# Nanobody swaps on the helical face of a DUF5082 protein

The nanobody covered a helical surface of a DUF5082 domain-containing protein from Bacillota, where leucine, isoleucine and tyrosine side chains lay among charged and polar ones. All structures and binding effects described here were computed, so each is a prediction rather than a measurement.

Target sequence: MTLASYYSLLRKKGEELQRVYHCEAKLLNSQAEFQAYQRFVMEPELSSNTWDGKKAEKFQQIRHEDMLESYQDMMEQQFSVVFDQLSAKANDIKEEINLIRQMIAQLEAQQAEQ

Starting nanobody: QVQLVESGGGLVQAGGSLRLSCAASGRTLGLDGMGWFRQAQGKEREFVATIRYSDGRTYYTNSVKGRFTISRDDATNTVYLQMNSLKPEDTAIYYCAAVYILAESRRGFLYVVGYWGQGTQVTVSS

Folding the sequences together gives this model.
Amino acid sequence: MTLASYYSLLRKKGEELQRVYHCEAKLLNSQAEFQAYQRFVMEPELSSNTWDGKKAEKFQQIRHEDMLESYQDMMEQQFSVVFDQLSAKANDIKEEINLIRQMIAQLEAQQAEQ
Amino acid sequence: QVQLVESGGGLVQAGGSLRLSCAASGRTLGLDGMGWFRQAQGKEREFVATIRYSDGRTYYTNSVKGRFTISRDDATNTVYLQMNSLKPEDTAIYYCAAVYILAESRRGFLYVVGYWGQGTQVTVSS
Repeated sequence: MTLASYYSLLRKKGEELQRVYHCEAKLLNSQAEFQAYQRFVMEPELSSNTWDGKKAEKFQQIRHEDMLESYQDMMEQQFSVVFDQLSAKANDIKEEINLIRQMIAQLEAQQAEQ
Repeated sequence: QVQLVESGGGLVQAGGSLRLSCAASGRTLGLDGMGWFRQAQGKEREFVATIRYSDGRTYYTNSVKGRFTISRDDATNTVYLQMNSLKPEDTAIYYCAAVYILAESRRGFLYVVGYWGQGTQVTVSS
């Protein structure tokens, strides 16, 4: 392959890596929105007149909070899996970039000898 | 959450100086540098300067060489752009960016932008 061909391939791999970063940015934003929504749902403004002395309502609230916590744990696990997949993709692309950079360096050294 | 927060912009007279700051926080996928870019009204965003985290190597666009200096404080994960001898043509929105550096060679400087800051306005009056 020519030096110009390697630089063209390097730009193409850069574009692939940029798409992975774009996906990560969207995922981080979604995770932040999910976490902000959780706090809103978990800590609503409560009227003291509505909740006083009702044991059955407190029991229902405790069970709701337990189920919500389990859902939150599952969602954070799903985020972690996707982040790991994106990380693996980015690392694969960077390995290809490093190989291309090595080939460029070799060809440039050969041209300098001439 | 990845956040890049620029500060230090403002209005300054020609010949003056400004120092821009960019604080970076949050998770990244192995980005290896920080850079400054700028966008004048009606123009495309253009590269200004970069610094590589591992060795502190810097690269500048020709129009700012000798006038602008990029630096980094590792302790605070903050990158600075010292802008001296400002000219009206330096007027732009300045963006901090987290980057991955592809190549530095005689054929040029190549990079990928992973994340952008929100920008800070710099205005240089004549």

Numbering runs sequentially along each chain and follows no antibody scheme. At the start, the binder's CDR3 loop lay across target residues Y7, L10, G14, L17, Y21 and I97, while its CDR1 loop met target Y21 and K94. Each design was made by swapping binder residues in the baseline, meaning the best design up to that point.

## L29S/R107G

In CDR1, L29 rested against target Y21, E24, S87 and A90, with backbone hydrogen bonds to Y21 and K94. In CDR3, R107 lay against target L3 and Y7. With L29S/R107G, predicted affinity rose above that of the starting nanobody, and this design became the baseline.

Neither new residue kept a lasting contact, although binder Y115 gained packing against target Y21. The contacts did not readily explain the gain.

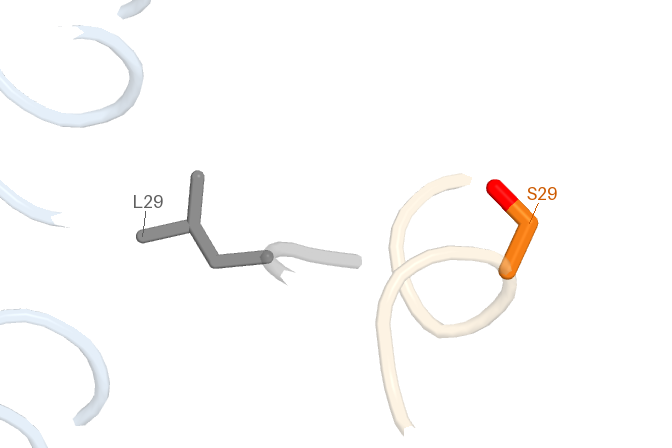
L29S is shown with no target residue in range; close-ups colour the old side chain gray, the new one orange and target residues blue. The close-ups each come from a single predicted structure, whose polar contacts are dashed; some don't hold up in repeat predictions, and the text doesn't count them.

## G114D

G114 in CDR3 only grazed target Y21. Built from the baseline, the G114D design was predicted to be a much weaker binder.

The aspartate formed a hydrogen bond to target Y21 and a salt bridge with K94, but the binder shifted, and its R27, L31 and L102 lost some packing. The new polar bonds may not have repaid that disturbance and the cost of stripping water from a charge.

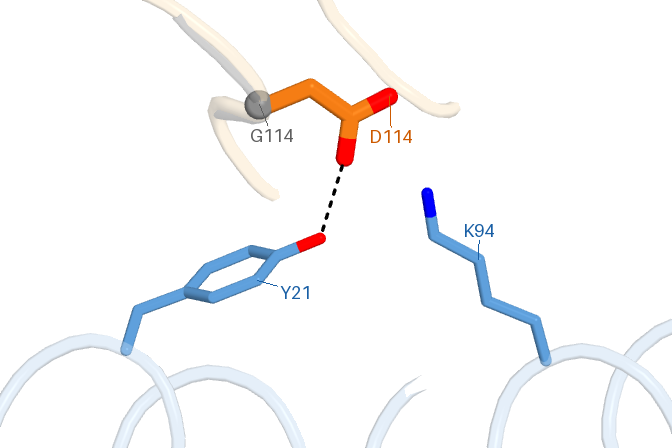
G114D is shown with target Y21 and K94.

## D32R/G114L

D32 in CDR1 brushed target R101, as G114 did target Y21. The computed effect of D32R/G114L on binding was strongly unfavorable.

The binder could not be placed reliably. An arginine near target R101 may have been repelled, but this design alone could not separate the swaps.

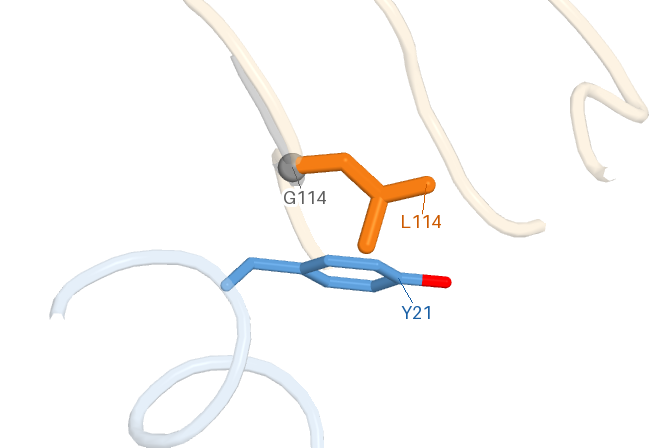
G114L is shown beside target Y21.

## G114L

Here the glycine that skimmed target Y21 was the only residue replaced. The binder with G114L was expected to bind more avidly than the baseline, and the swap was carried forward.

The leucine settled against target L17 and Y21, probably filling a hydrophobic space that glycine left open, and the backbone of binder V113 gained a hydrogen bond to target Q18. By comparison, D32R was the damaging swap in the previous design.

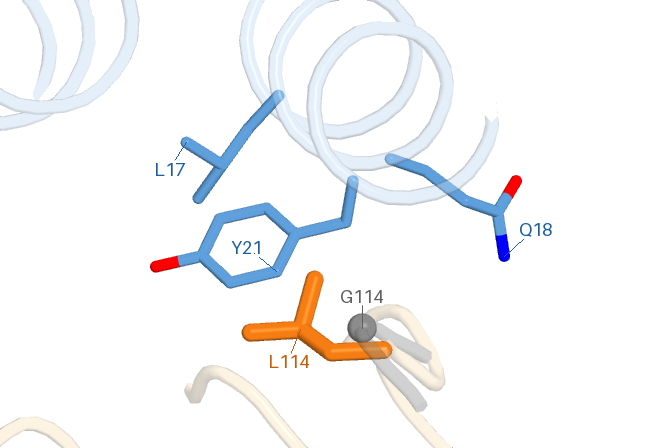
G114L is shown with target L17, Q18 and Y21.

## Y100Q/I101V/L114T/Y115K

In CDR3, Y100 lay against target L17, K94 and I97, and the I101 backbone bonded to target R101. Binder L114 covered target L17 and Y21, while Y115 touched Y21 and hydrogen-bonded to E24. The swaps were predicted to leave the binder far less able to bind.

No dependable pose emerged, plausibly because so much hydrophobic surface had turned polar.

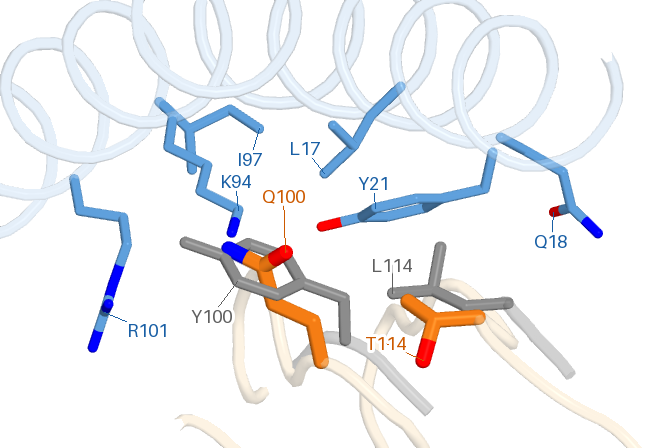
Y100Q and L114T are shown with target L17, Y21, K94 and I97.

## R27G/G30S/L102P/V113P

In CDR1, R27 had no lasting contact and G30 grazed target K94. In CDR3, L102 touched target L10, G14 and I97, and the backbones of L102 and V113 bonded to target R101 and Q18, respectively. Predicted affinity sank far below the baseline.

The binding mode was uncertain. Proline restricts the backbone and lacks an amide hydrogen, so it may have distorted CDR3.

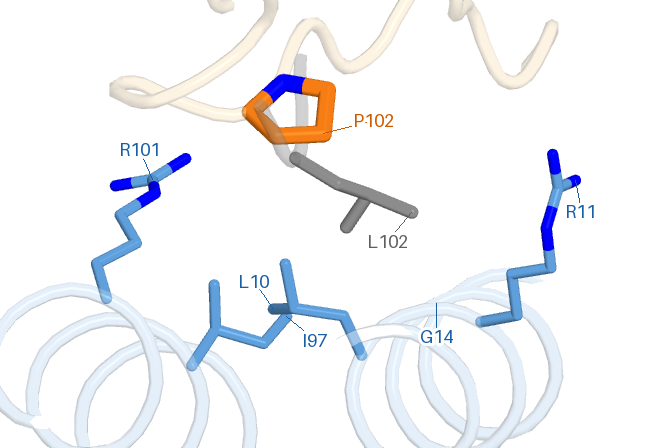
L102P is shown with target L10, G14, I97 and R101.

## A103F/L114G

A103 in CDR3 lightly touched target Y7 and L10, and L114 sat on target L17 and Y21. This design was modelled as a much weaker binder than the baseline.

The phenylalanine reached target Y7, L10 and I104, but the glycine only skimmed Y21. The binder shifted, and its I101 lost the backbone bond to target R101. Removing the leucine probably outweighed anything the ring offered.

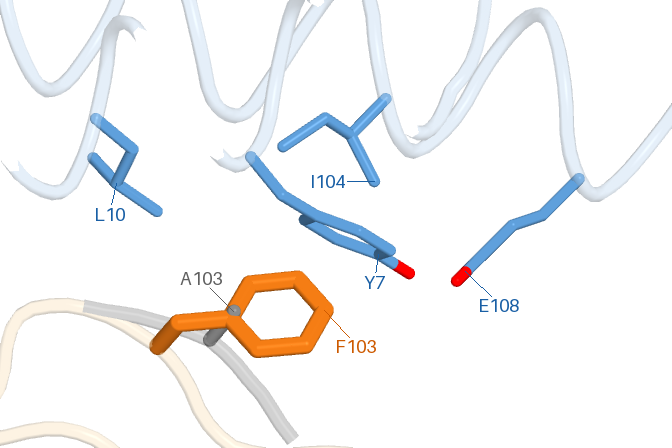
A103F is shown with target Y7, L10, I104 and E108.

## Y53W/A103G/G107S/L114G

Y53 in CDR2 and G107 in CDR3 had no stable contacts. Binder A103 brushed target Y7 and L10, and L114 covered target L17 and Y21. The predicted effect on binding was strongly unfavorable.

Of the new residues, only G114 even grazed the target, at Y21, and binder L102 and V113 lost their backbone bonds to it. The missing leucine was again a likely contributor, though it was not isolated.

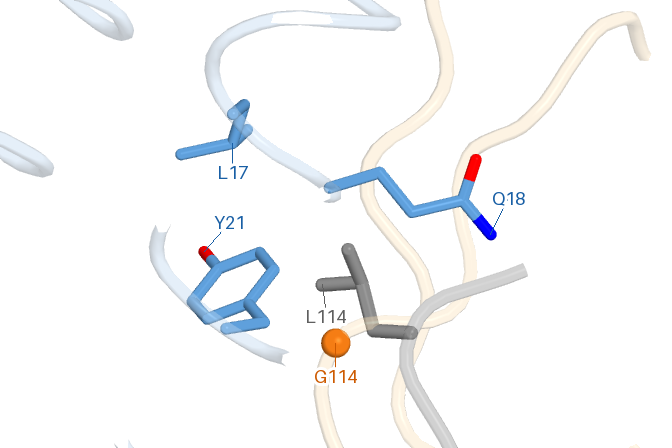
L114G is shown with target L17, Q18 and Y21.

## R27H/L102I/V112T/Y115I

R27 made no lasting contact. In CDR3, L102 engaged target L10, G14, I97 and R101, V112 lay on target G14 and Q18, and Y115 met target Y21 and E24. The swapped binder was expected to bind less avidly than the baseline.

In a shifted pose, H27 brushed target S87, while I102, T112 and I115 touched target R11, Q18 and Y21, respectively. The hydrogen bonds from positions 102 and 115 disappeared. Side chains that branch next to the backbone may have seated the loop differently.

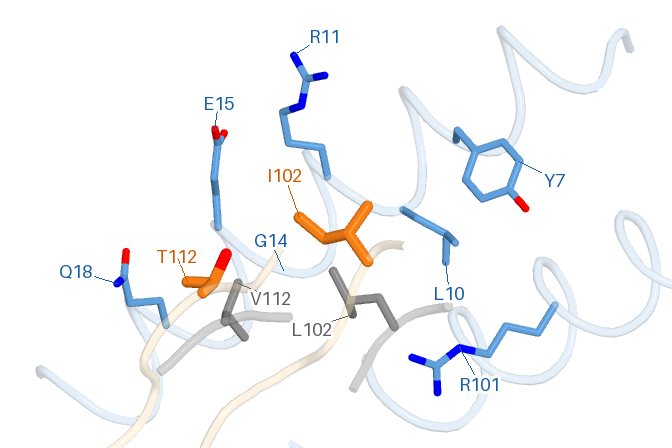
L102I and V112T are shown with target L10, R11, G14, Q18 and R101.

## Y100W/L110E/V112N/Y115V

Along CDR3, Y100 contacted target L17, K94 and I97, L110 leaned on target R11, V112 covered target G14 and Q18, and Y115 met target Y21 and E24. The swaps were predicted to leave the binder much less able to bind.

No pose was trustworthy. Polar groups at 110 and 112, a bulkier ring at 100, or both could have spoiled the fit.

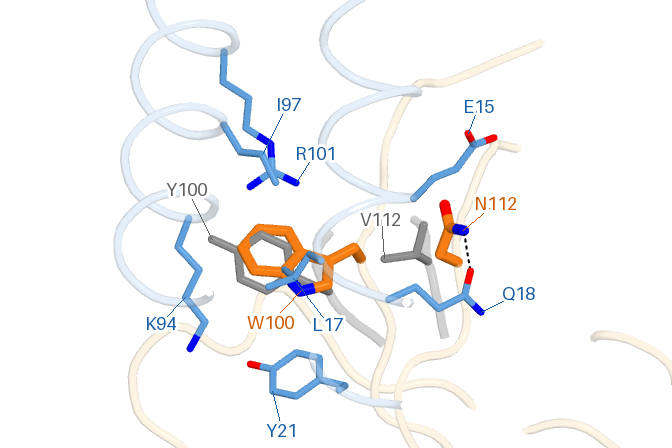
Y100W and V112N are shown with target L17, Q18, K94 and I97.

## Y100L

The Y100 ring spanned target L17, K94 and I97. With Y100L alone, predicted affinity fell far below the baseline.

The leucine made only glancing contact with target L17, I97 and R101. Hydrophobicity alone was apparently insufficient, and the site seemed to need the reach and flat face of tyrosine.

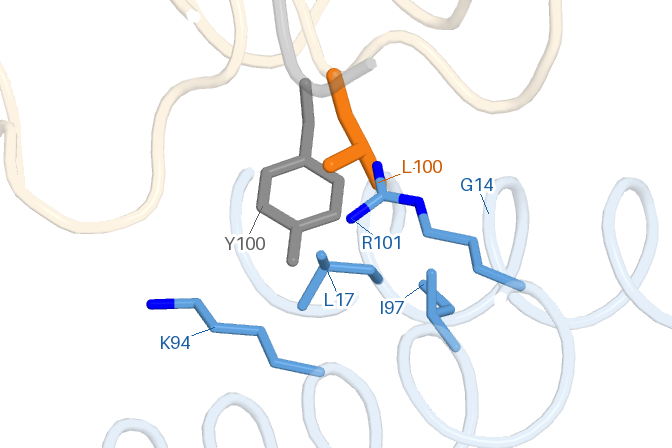
Y100L is shown with target L17, K94, I97 and R101.

## V112N/V113Y

V112 rested on target G14 and Q18, and the V113 backbone bonded to Q18. Built from the baseline, this design was computed to be much the weaker binder.

Its placement was unresolved. Target G14 has no side chain and so leaves a shallow hollow on the helix, which may suit valine better than a polar amide. The large tyrosine could also have interfered.

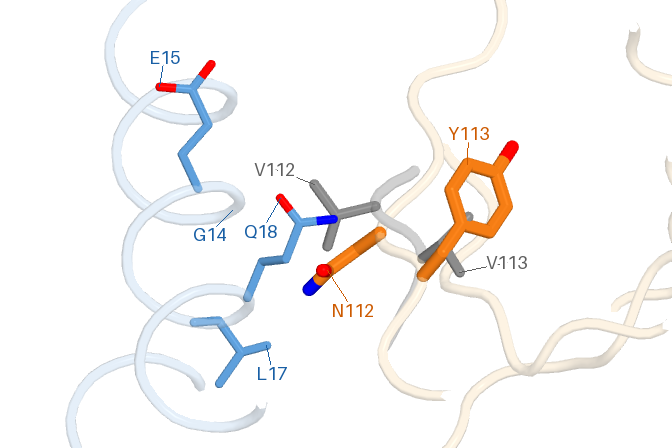
V112N and V113Y are shown with target G14, E15, L17 and Q18.

## G30E/L102T/V112S/L114W

G30 skimmed target K94, while binder L102, V112 and L114 together covered target L10, G14, L17, Q18, Y21 and I97. The modelled effect on binding was strongly unfavorable.

No credible complex resulted. Threonine and serine probably thinned the hydrophobic contact, and tryptophan may have overfilled the space at 114.

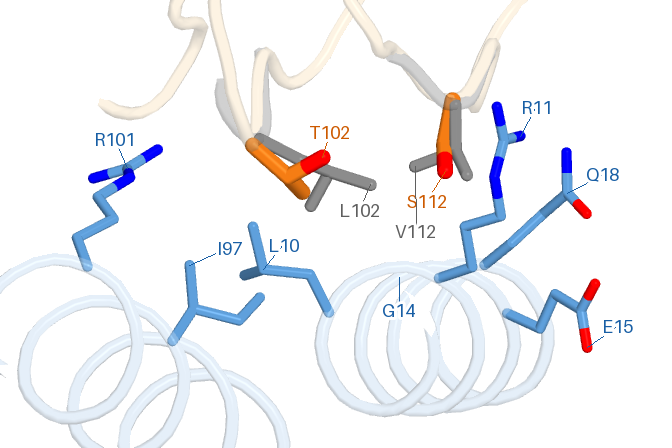
L102T and V112S are shown with target L10, G14, Q18 and I97.

## Y100G/I101L/L110F/V113P

Y100 lay against target L17, K94 and I97, and L110 against target R11. The I101 and V113 backbones bonded to target R101 and Q18, respectively. This binder was expected to bind far less avidly than the baseline.

It found no reliable pose. Given the Y100L result, losing the ring might have been enough, though the other swaps could have contributed.

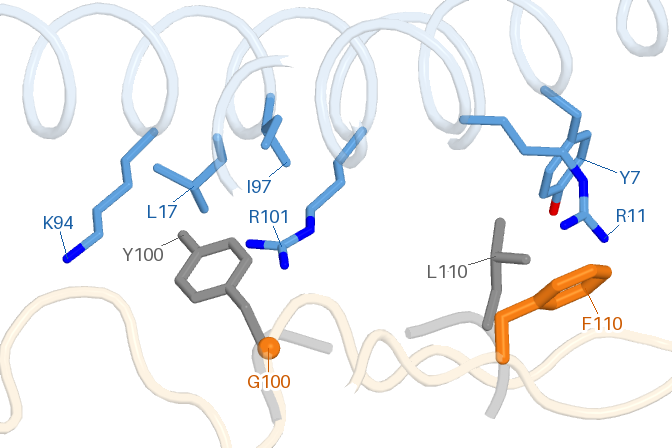
Y100G and L110F are shown with target Y7, R11, L17, K94 and I97.

## Y115N

At the end of CDR3, Y115 touched target Y21 and hydrogen-bonded to E24. Y115N was predicted to leave the binder about as able to bind as before, and the baseline was kept.

The asparagine made no lasting contact, and binder L110 came away from target R11. However, binder Q1 reached target L28, and binder R27 formed a salt bridge with target E24, which may have offset the losses.

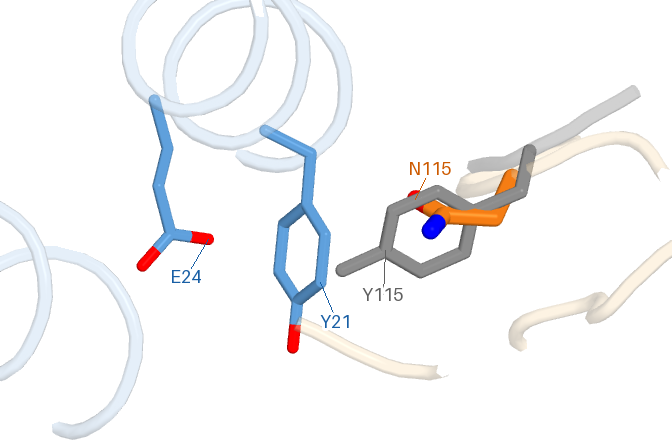
Y115N is shown with target Y21 and E24.

## L102Y/V113P/L114V/Y115V

L102 engaged target L10, G14, I97 and R101, and V113 bonded to target Q18. Binder L114 and Y115 together covered target L17, Y21 and E24. Predicted affinity dropped below the baseline.

Y102 kept the leucine's contacts. P113 touched target Q18 without the hydrogen bond, V114 reached target Y21 but not L17, and V115 made no stable contact. Binder I101 also lost its bond to target R101. The missing backbone bonds and the shorter side chain at 114 were plausible causes.

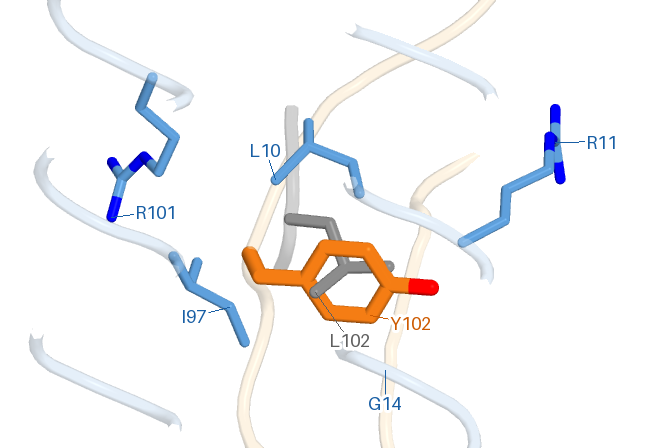
L102Y is shown with target L10, G14, I97 and R101.

## T28S/L31P/A103F/G108I

T28 and L31 in CDR1 and G108 in CDR3 had no stable contacts, and A103 brushed target Y7 and L10. Built from the baseline, this design was predicted to be the stronger binder and replaced it.

F103 nestled against target Y7, L10 and I104, and I108 joined it at Y7. Binder S28 grazed target Y21 and P31 stayed clear, while the S29 and G30 backbones gained bonds to target K94 and Y21, respectively. Wider hydrophobic coverage, a reseated CDR1, or both may have helped. Unlike the earlier design with A103F, this one retained L114.

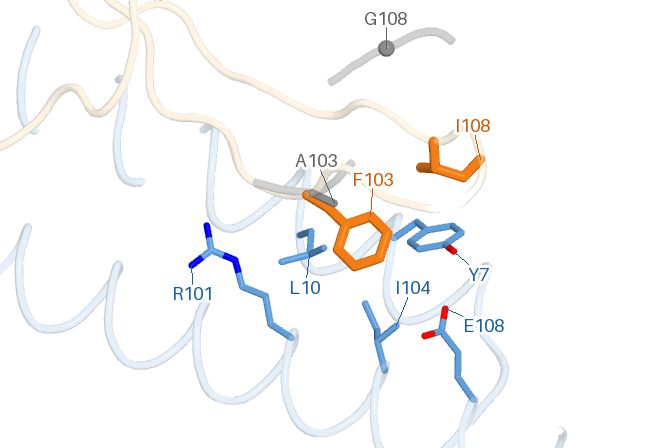
A103F and G108I are shown with target Y7, L10 and I104.

## G30F/V113T

The G30 backbone now bonded to target Y21 and K94, and that of V113 to target Q18. The computed effect of G30F/V113T on binding was unfavorable.

T113 preserved its bond, whereas F30 held no lasting contact, and binder L110 slipped off target L10. The CDR1 bonds may have depended on glycine's small size or flexibility, although neither swap was tested alone.

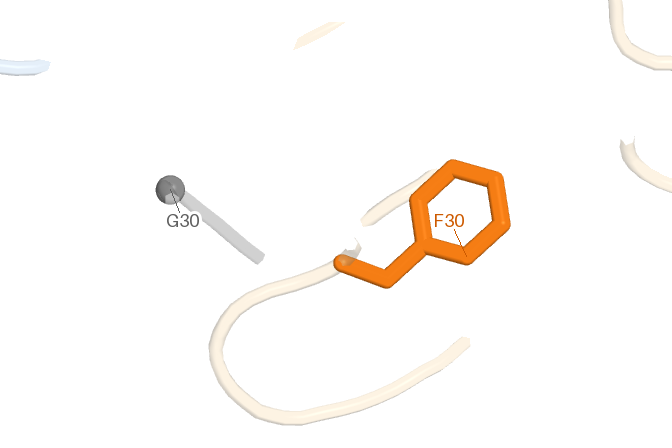
G30F is shown with no target residue near enough to draw.

## Y100L/F103M/L110N/L114N

Y100 touched target L17, K94 and I97, and F103 touched target Y7, L10 and I104. Binder L110 covered target Y7, L10 and R11, and L114 covered target L17, Q18 and Y21. This binder was expected to bind far less avidly than the baseline.

It could not be positioned with confidence. Y100L had already been costly alone, and the asparagines probably removed more hydrophobic packing.

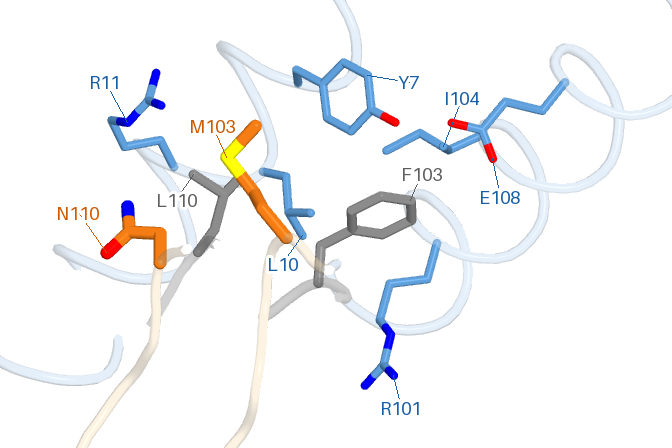
F103M and L110N are shown with target Y7, L10, R11 and I104.

## T28S/L29S/L31P/A103F/R107G/G108I/G114L

The best design overall accumulated L29S/R107G, G114L and T28S/L31P/A103F/G108I. It was predicted to bind far better than the starting nanobody, and its interface was modelled with confidence.

Final nanobody: QVQLVESGGGLVQAGGSLRLSCAASGRSSGPDGMGWFRQAQGKEREFVATIRYSDGRTYYTNSVKGRFTISRDDATNTVYLQMNSLKPEDTAIYYCAAVYILFESRGIFLYVVLYWGQGTQVTVSS

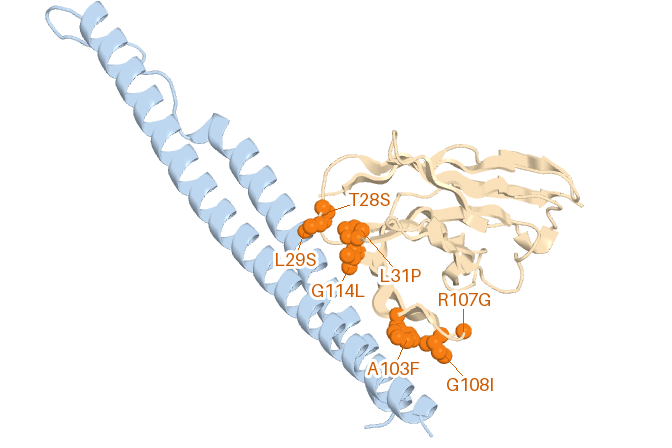
The final complex is shown with the target in pale blue, the binder in pale orange and the side chains that differ from the start as orange spheres.

The predictions favored a hydrophobic CDR3 laid along the target's helices. The clearest evidence, from single swaps, supported tyrosine at binder position 100 against target L17, K94 and I97, and leucine at 114 against target L17 and Y21. Combined swaps suggested, less firmly, keeping binder L102 and V112 over target G14, and binder F103, I108 and L110 around target Y7.

The favored hydrogen bonds came mostly from the binder's backbone: S29 and G30 to target K94, G30 to target Y21, I101 and L102 to target R101, and V113 to target Q18. Binder R106 added a salt bridge to target E108 that was never tested, while Y115 appeared replaceable despite its contacts.

The predictions disfavored arginine at binder position 32, leucine at 100, and aspartate or glycine at 114. On the weaker evidence of combined swaps, they also argued against bulk at 30, proline at 102 or 113, and polar side chains in place of the hydrophobic ones at 102, 110, 112 and 114.